# Designing a minibinder for a DUF493 protein

The binder covers a surface made of exposed strands, the helices beside them and several loops, on a DUF493 domain-containing protein from Myxococcota. It is a 63-residue helical minibinder.

Target sequence: MAQSTRRAPERELIESQHEFPGEYLIKAFGPASATFREGAVAAARGAVGDRVSVSERLSSKGNSVCVTLVLQAQTVDEVIATYERLHELSELKLIL

Starting binder: SEEKRKEIRALLEELDESEDIDEANKIVDKIMEVAGKEVVYEAVERIGFVEFMKLILKKELSQ

Co-folded model of the target and the binder:
């Protein structure tokens, strides 16, 4: 598990591009499985609780899913916590 | 080079709109050709690929 302090350059980047409180969109790609989809939603809810809207889109071949998480983030730390939880998913393929 | 940075920014905007992993991977491959695979490999281990590549463009590619 990564510590949030080692991501200080990432915090500066995010704050330079986004205002908080505000919406932050994260797209997580992985297999079209319940395990991955539920894991991605749980990652966001673990960081922001109910302040996330979720949508999913299957790949054109149907074996992968894009889980779109729209966070109503109060701080950049909530975004970073979401990223950290997402990177812990063993089946994660890509975060945009 | 400014032309390289503009190309990468355009690819990142296209990538940011993608919701299909096969399409996204093709765009990542194009970015790898322009920026180099070491930069791309580091980016996939960071926060989000698009957000990290924007950092790289500001600090390493934009002299």
């Amino acid at each position: 598990m990564a510590q949030s302090t080692r991501r200080a350059p990432e915090r500066e980047l995010i704050e330079s591009q986004h205002e908080f409180p505000g919406e932050y969109l994260i797209k997580a790609f992985g297999p079209a499985s319940a395990t991955f989809r539920e894991g991605a939603v749980a990652a966001a809810r673990g960081a922001v609780g109910d302040r996330v809207s979720v949508s999913e889109r299957l790949s054109s071949k149907g074996n992968s899913v894009c889980v779109t998480l729209v966070l109503q983030a109060q701080t950049v730390d909530e975004v970073i916590a979401t990223y950290e939880r997402l990177h812990e998913l063993s089946e994660l393929k890509l975060i945009l | 080079s400014e032309e390289k940075r503009k190309e990468i920014r355009a690819l990142l905007e296209e990538l940011d709109e993608s919701e299909d992993i096969d399409e996204a991977n093709k765009i990542v491959d194009k970015i790898m050709e322009v920026a180099g695979k070491e930069v791309v490999y580091e980016a996939v281990e960071r926060i989000g690929f698009v957000e990290f590549m924007k950092l790289i463009l500001k600090k390493e590619l934009s002299q």

All structures and binding effects described here come from computation, and none was measured in a laboratory. Each mutant is made from, and compared with, the current lead, meaning the best design so far. Target residues are always identified as the target's; all others belong to the binder.

## Helix 3 and the opposite side of the interface

What does F52→Q + I56→R do to the starting design? Both positions lie in helix 3, where F52 only grazes target L13 and I56 has no lasting contact. The pair is predicted to strengthen binding and becomes the current lead. The binder shifts: Q52 packs against target P9, E10 and L13 and hydrogen-bonds to the backbone of target E10, while R56 rests on target L13. Glutamine's amide may suit this exposed backbone, but neither substitution can be credited alone.

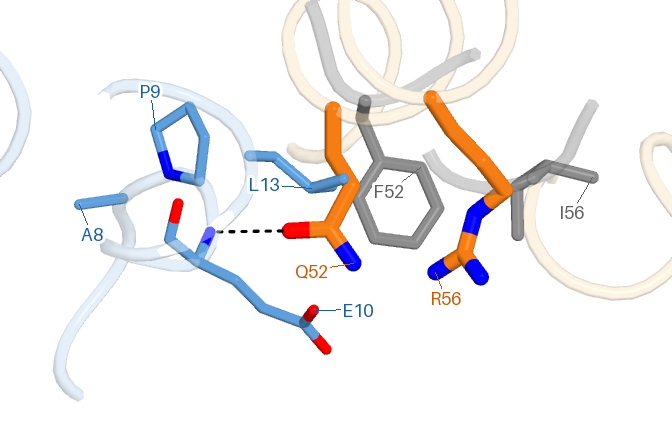
F52→Q + I56→R near target P9, E10 and L13, with old side chains in gray, new ones in orange and target residues in blue. Dashes in these pictures mark polar contacts in a single prediction; a bond that most other predictions lack is treated as absent in the text.

In helix 1, L15 lies against target L96. What follows from L15→F? Computed binding falls sharply, and the lead is unchanged. No reliable bound arrangement emerges. Phenylalanine is hydrophobic too, so its larger, rigid ring is the likely difficulty.

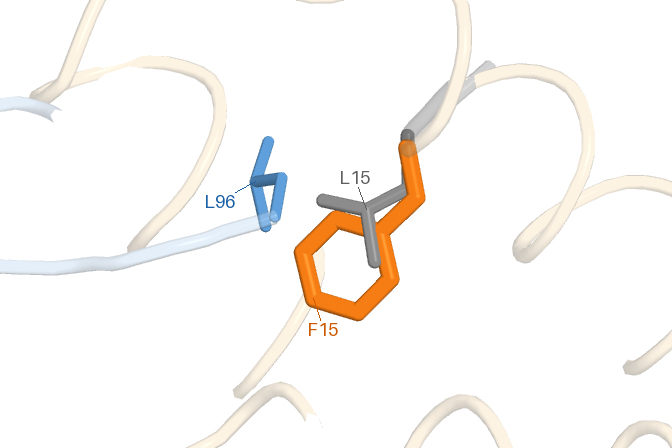
L15→F beside target L96.

L55, in helix 3, nestles among target P9, L13, I14 and Q17. How does L55→H fare? It is predicted to weaken binding and is dropped. Histidine hydrogen-bonds to target Y24, but both it and K58 lose touch with target Q17. The new bond apparently cannot make up for leucine's fit in a largely nonpolar patch.

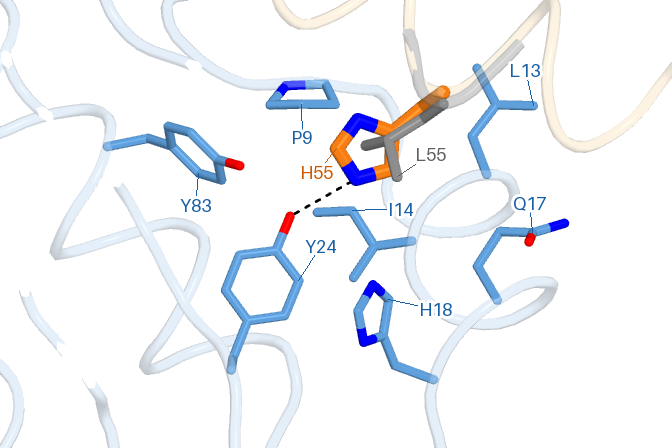
L55→H among target P9, L13, I14, Q17 and Y24.

What about L15→D + D20→Q? L15 contacts target L96, while D20, in the loop after helix 1, sits against target S59 and hydrogen-bonds to target S60, including its backbone. Computed binding goes far down, so neither substitution is kept. The model finds no convincing placement. Putting a charge against leucine or removing the loop's carboxylate could each be responsible.

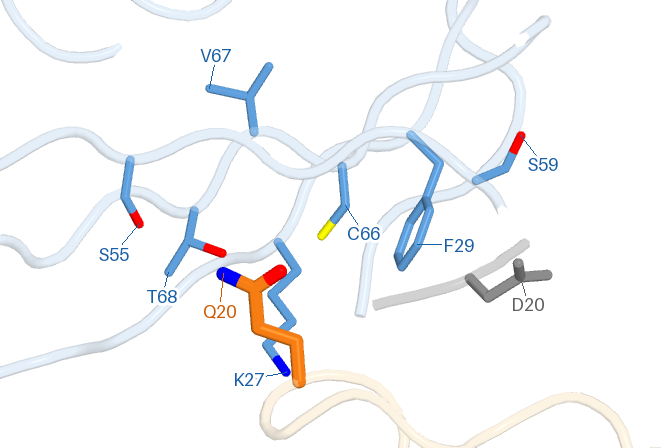
D20→Q, with the mutant laid onto the earlier design's pose, near target K27, F29, S59 and C66.

How does L55→Y affect the site formed by target P9, L13, I14 and Q17, where the leucine sits? The mutant is predicted to weaken binding greatly and is set aside. It has no dependable docked structure. Tyrosine may be too long and inflexible for the space leucine fills.

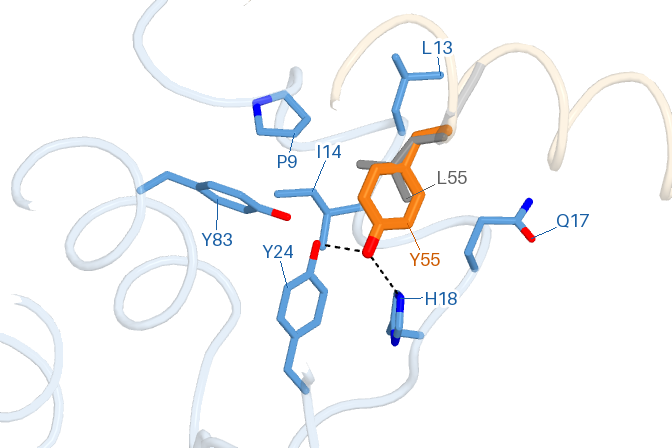
L55→Y with target P9, L13, I14, Q17 and Y24.

D22, in helix 2, forms a salt bridge with target K61. What happens with D22→K? Computed binding goes down, and the aspartate stays. Positive charges now sit close together, the binder shifts, and D20 loses its hold on target S59 and S60. I47 gains contact with target R6, but repulsion probably costs more by unsettling the loop.

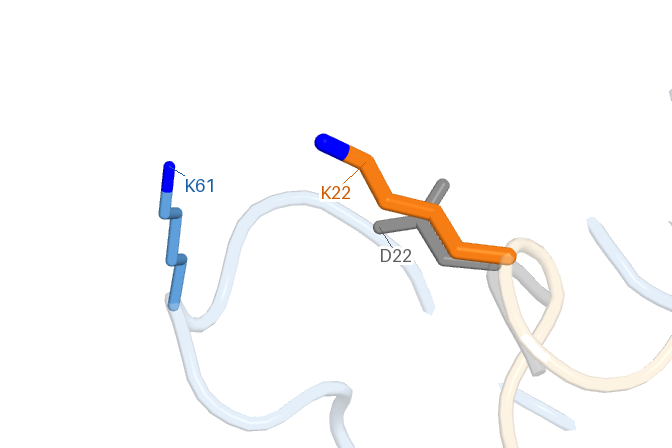
D22→K next to target K61.

## Along helix 3 and back to helix 1

R56 leans on target L13. Does R56→K make a difference? Computed binding is about the same, and the current lead stands. Lysine touches the same leucine, suggesting that the contact needs only the hydrocarbon part of the side chain.

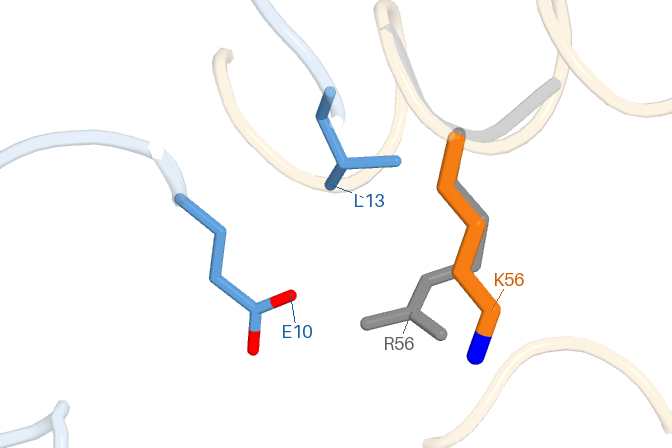
R56→K near target E10 and L13.

What comes of G48→S, at a helix 3 glycine that just brushes target H87? The prediction shows no real change in binding, so it is not adopted. Serine hydrogen-bonds to target R7, while Q52 stops packing against target E10. The gain and loss may cancel.

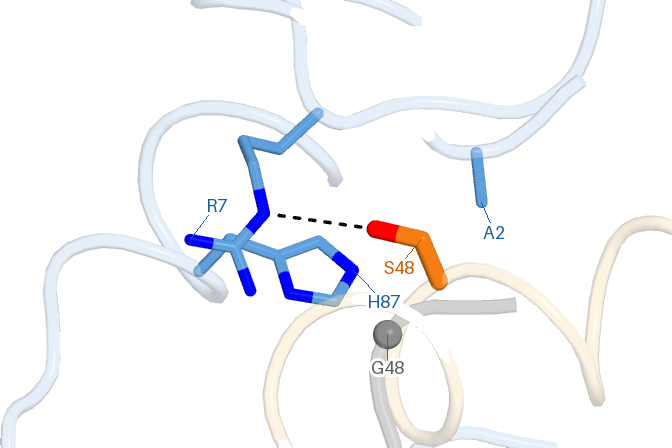
G48→S near target R7 and H87.

How does L15→K alter the helix 1 contact with target L96? It is predicted to weaken binding severely and is discarded. Again the complex cannot be modelled with confidence. Together with the phenylalanine and aspartate mutants, this suggests that the position needs both leucine's shape and its nonpolar character.

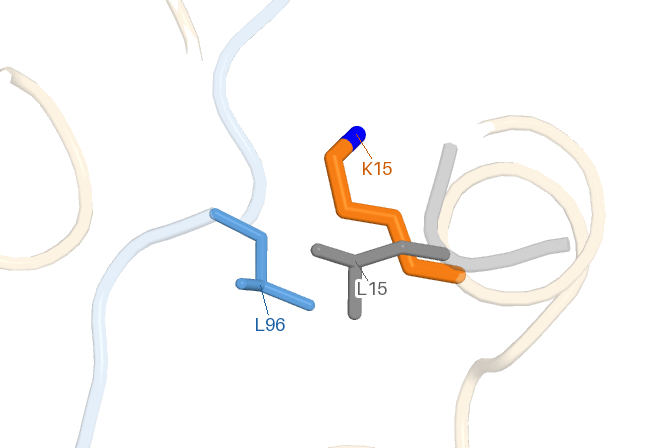
L15→K beside target L96.

## The loop before helix 3 and the residues that follow

E38 lies in a loop and makes no persistent contact with the target. What does E38→P do? Computed binding rises greatly, and this mutant becomes the current lead. Proline makes no steady contact either, but Q52 gains packing with target R6 and a further hydrogen bond to target E10. Proline restricts the backbone and may help hold helix 3 in place, though the contacts alone do not establish the cause.

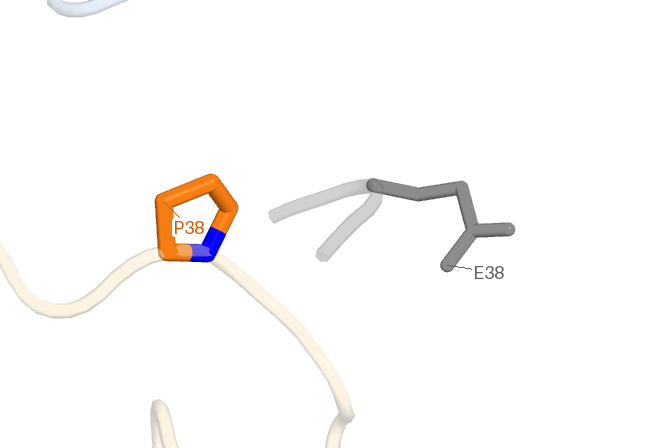
E38→P, with the old binder laid onto the new pose and no target residue close enough to draw.

F49, in helix 3, barely reaches target Q3 in the current lead. How does F49→A compare? Computed binding hardly moves, and phenylalanine is retained. Alanine has no lasting target contact, and I47 slips away from target H87. The ring seems to contribute little to this interface.

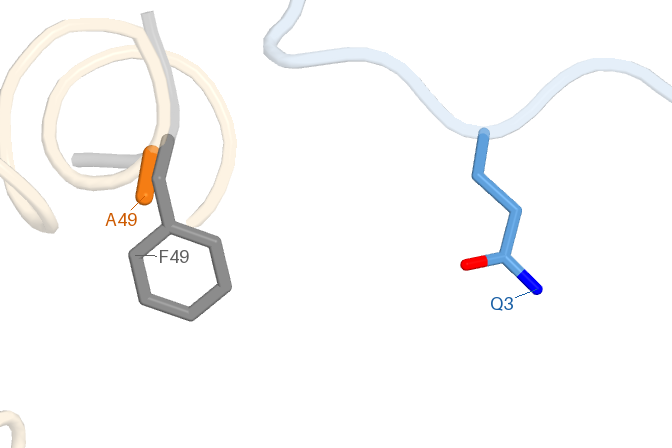
F49→A near target Q3.

What is the effect of E45→A, where the helix 3 glutamate lightly touches target S4? Binding is predicted to stay essentially level, so the lead does not change. Alanine makes no steady contact, suggesting that this touch near the target's N-terminus is dispensable.

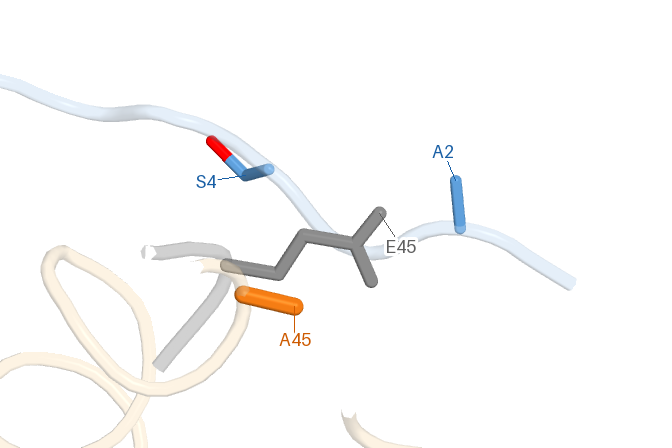
E45→A near target A2 and S4.

## The target's serine loop and C-terminal strand

D20 packs against target S59 and hydrogen-bonds to target S60. What does D20→E bring? Computed binding holds steady, and the substitution is not carried forward. Glutamate reproduces those contacts, so the site appears to accept either length of acidic side chain. D22 loses its salt bridge to target K61, implying that the bridge is not essential.

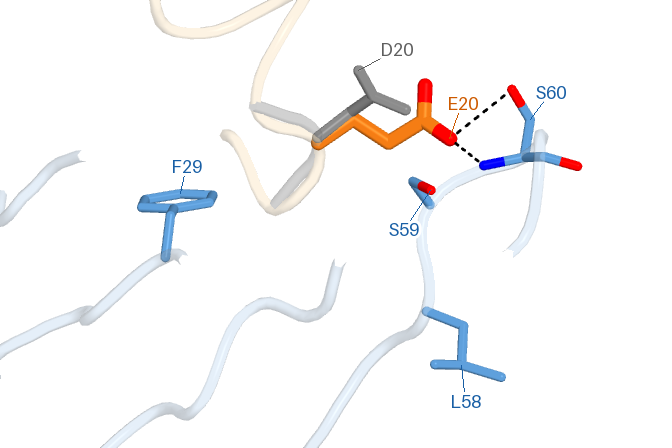
D20→E with target F29, S59 and S60.

V50, in helix 3, skims target L94, I95 and L96. How does V50→W turn out? It is predicted to weaken binding substantially, and valine remains. Tryptophan forms no stable contact. Q52 gains target P9 but loses target R6 and a hydrogen bond to target E10. The bulky ring may disturb how the helix sits.

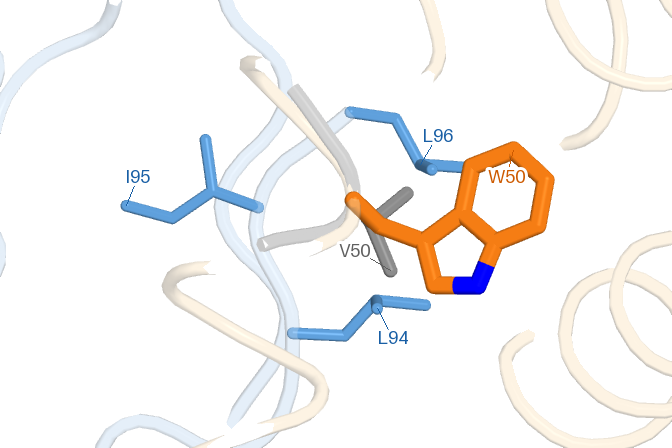
V50→W near target L94, I95 and L96.

What results from I21→W + D22→S in helix 2? I21 lies against target F29, K93 and L94, and D22 pairs with target K61. Computed binding declines, and the pair is dropped. Tryptophan keeps the same neighbors and R46 reaches target L94, but the salt bridge disappears, along with a hydrogen bond from D20 to target S60. Added bulk, lost charge or both could be the cause.

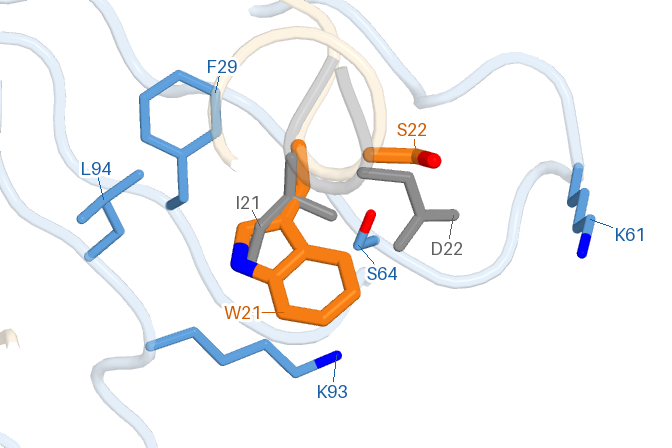
I21→W + D22→S with target F29, K61, K93 and L94.

How does D20→K play out where the aspartate grips target S59 and S60? A steep fall in binding is predicted, leaving the lead as it was. No trustworthy bound structure is found. Unlike aspartate or glutamate, lysine's side chain cannot accept hydrogen bonds, and it brings positive charge toward the loop bearing target K61. Both probably count against it.

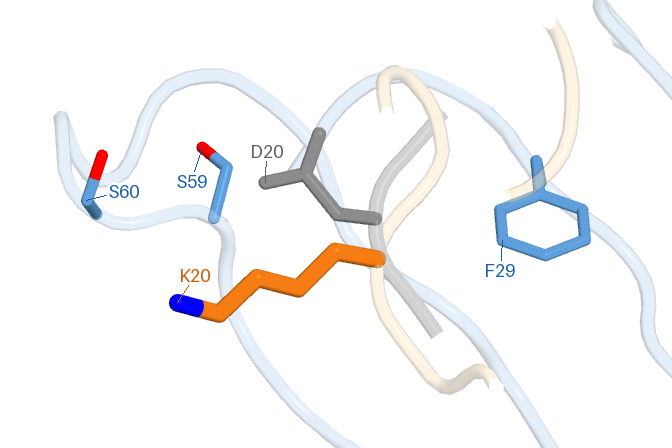
D20→K with target F29, S59 and S60.

## Helix 3 against the target's helices and strand

What does L55→W do in leucine's place among target P9, L13, I14 and Q17? Computed binding drops heavily, and the mutant is not kept. Tryptophan reaches only target P9 and L13, and the binder shifts. I47 loses target H87, while Q52 loses target R6 and its bond to the backbone of target E10. As with histidine and tyrosine, a ring seems to fit poorly here.

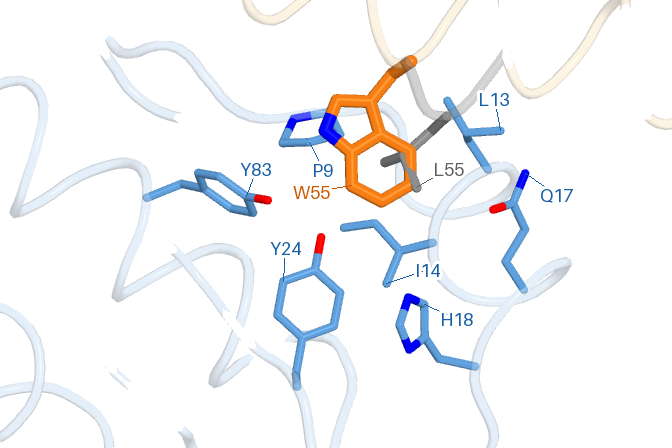
L55→W among target P9, L13, I14, Q17 and Y24.

R56 now makes only glancing contact with target E10 and L13. What happens with R56→A? The substitution is predicted to strengthen binding and gives a new current lead. Alanine packs against target L13, and I47 takes over contact with target L94 from I21, although Q52 loses a hydrogen bond to target E10. Since lysine made no difference earlier, a short, helix-favoring residue may simply sit better here than a long, charged one.

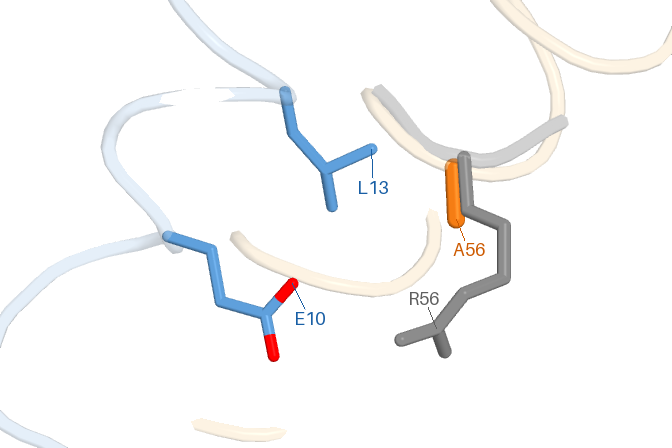
R56→A near target E10 and L13.

How does E45→T + I47→W fare? In this lead, E45 rests on target S4, and I47 lies against target H87, L92, K93, L94 and I95. Computed binding goes down markedly, so neither is retained. Threonine loses contact, while tryptophan keeps all of isoleucine's neighbors. I21 regains target L94 and V44 meets target R7, but Q52 no longer packs against target E10. Crowding by tryptophan is plausible, as is threonine's poorer fit in a helix; this mutant cannot separate them.

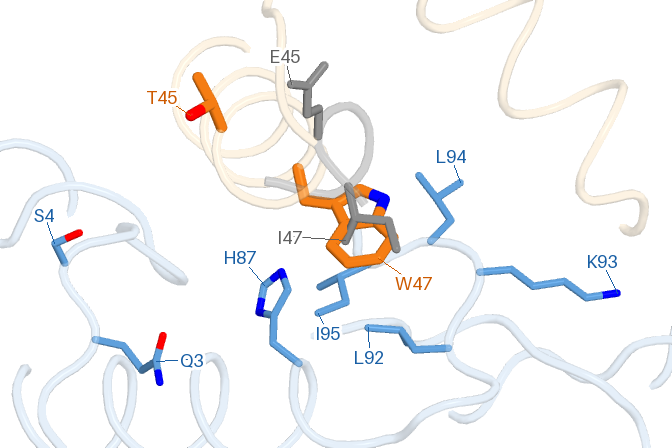
E45→T + I47→W with target S4, H87, L92, K93, L94 and I95.

## What this target wants from a binder

The best design overall carries E38→P + F52→Q + I56→A, with position 56 reached by way of arginine. It is predicted to bind much more strongly than the starting design, and its interface is modelled with confidence.

Final binder: SEEKRKEIRALLEELDESEDIDEANKIVDKIMEVAGKPVVYEAVERIGFVEQMKLALKKELSQ

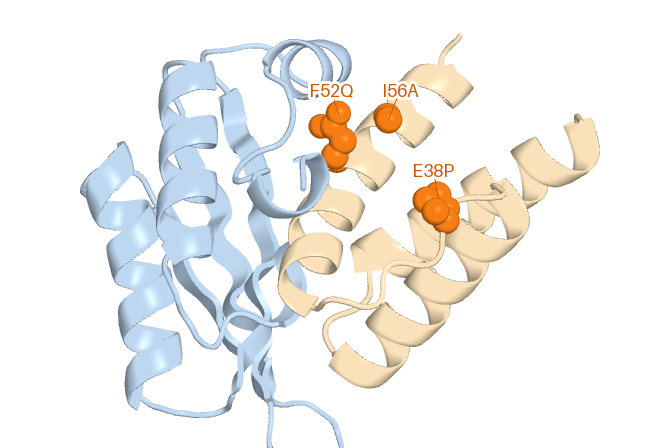
The whole final complex, with the target in pale blue, the binder in pale orange and side chains that differ from the start as orange spheres.

The predictions favor leucine at binder position 15, against target L96, and at position 55, among target P9, L13, I14 and Q17. They favor an acidic residue at position 20, where aspartate or glutamate hydrogen-bonds to target S60, and aspartate over lysine at position 22, facing target K61. Along helix 3, the favored design has isoleucine at 47 and valine at 50 against the target's C-terminal strand, glutamine at 52 beside target E10, and alanine at 56 against target L13. Proline is favored at 38, away from the interface.

Other modelled contacts were never tested individually. Backbone groups of L15, D16 and S18 hydrogen-bond to target K27, E19 pairs with target R57, I21 packs against target F29, and E51 hydrogen-bonds to target A8 and H87.

The predictions argue against aromatic rings at positions 15, 50 and 55, charge at 15, and lysine at 20 or 22. Tryptophan at 21 or 47 is suspect, though each was tried only alongside another substitution. Alanine at 45 or 49 and serine at 48 leave computed binding about the same.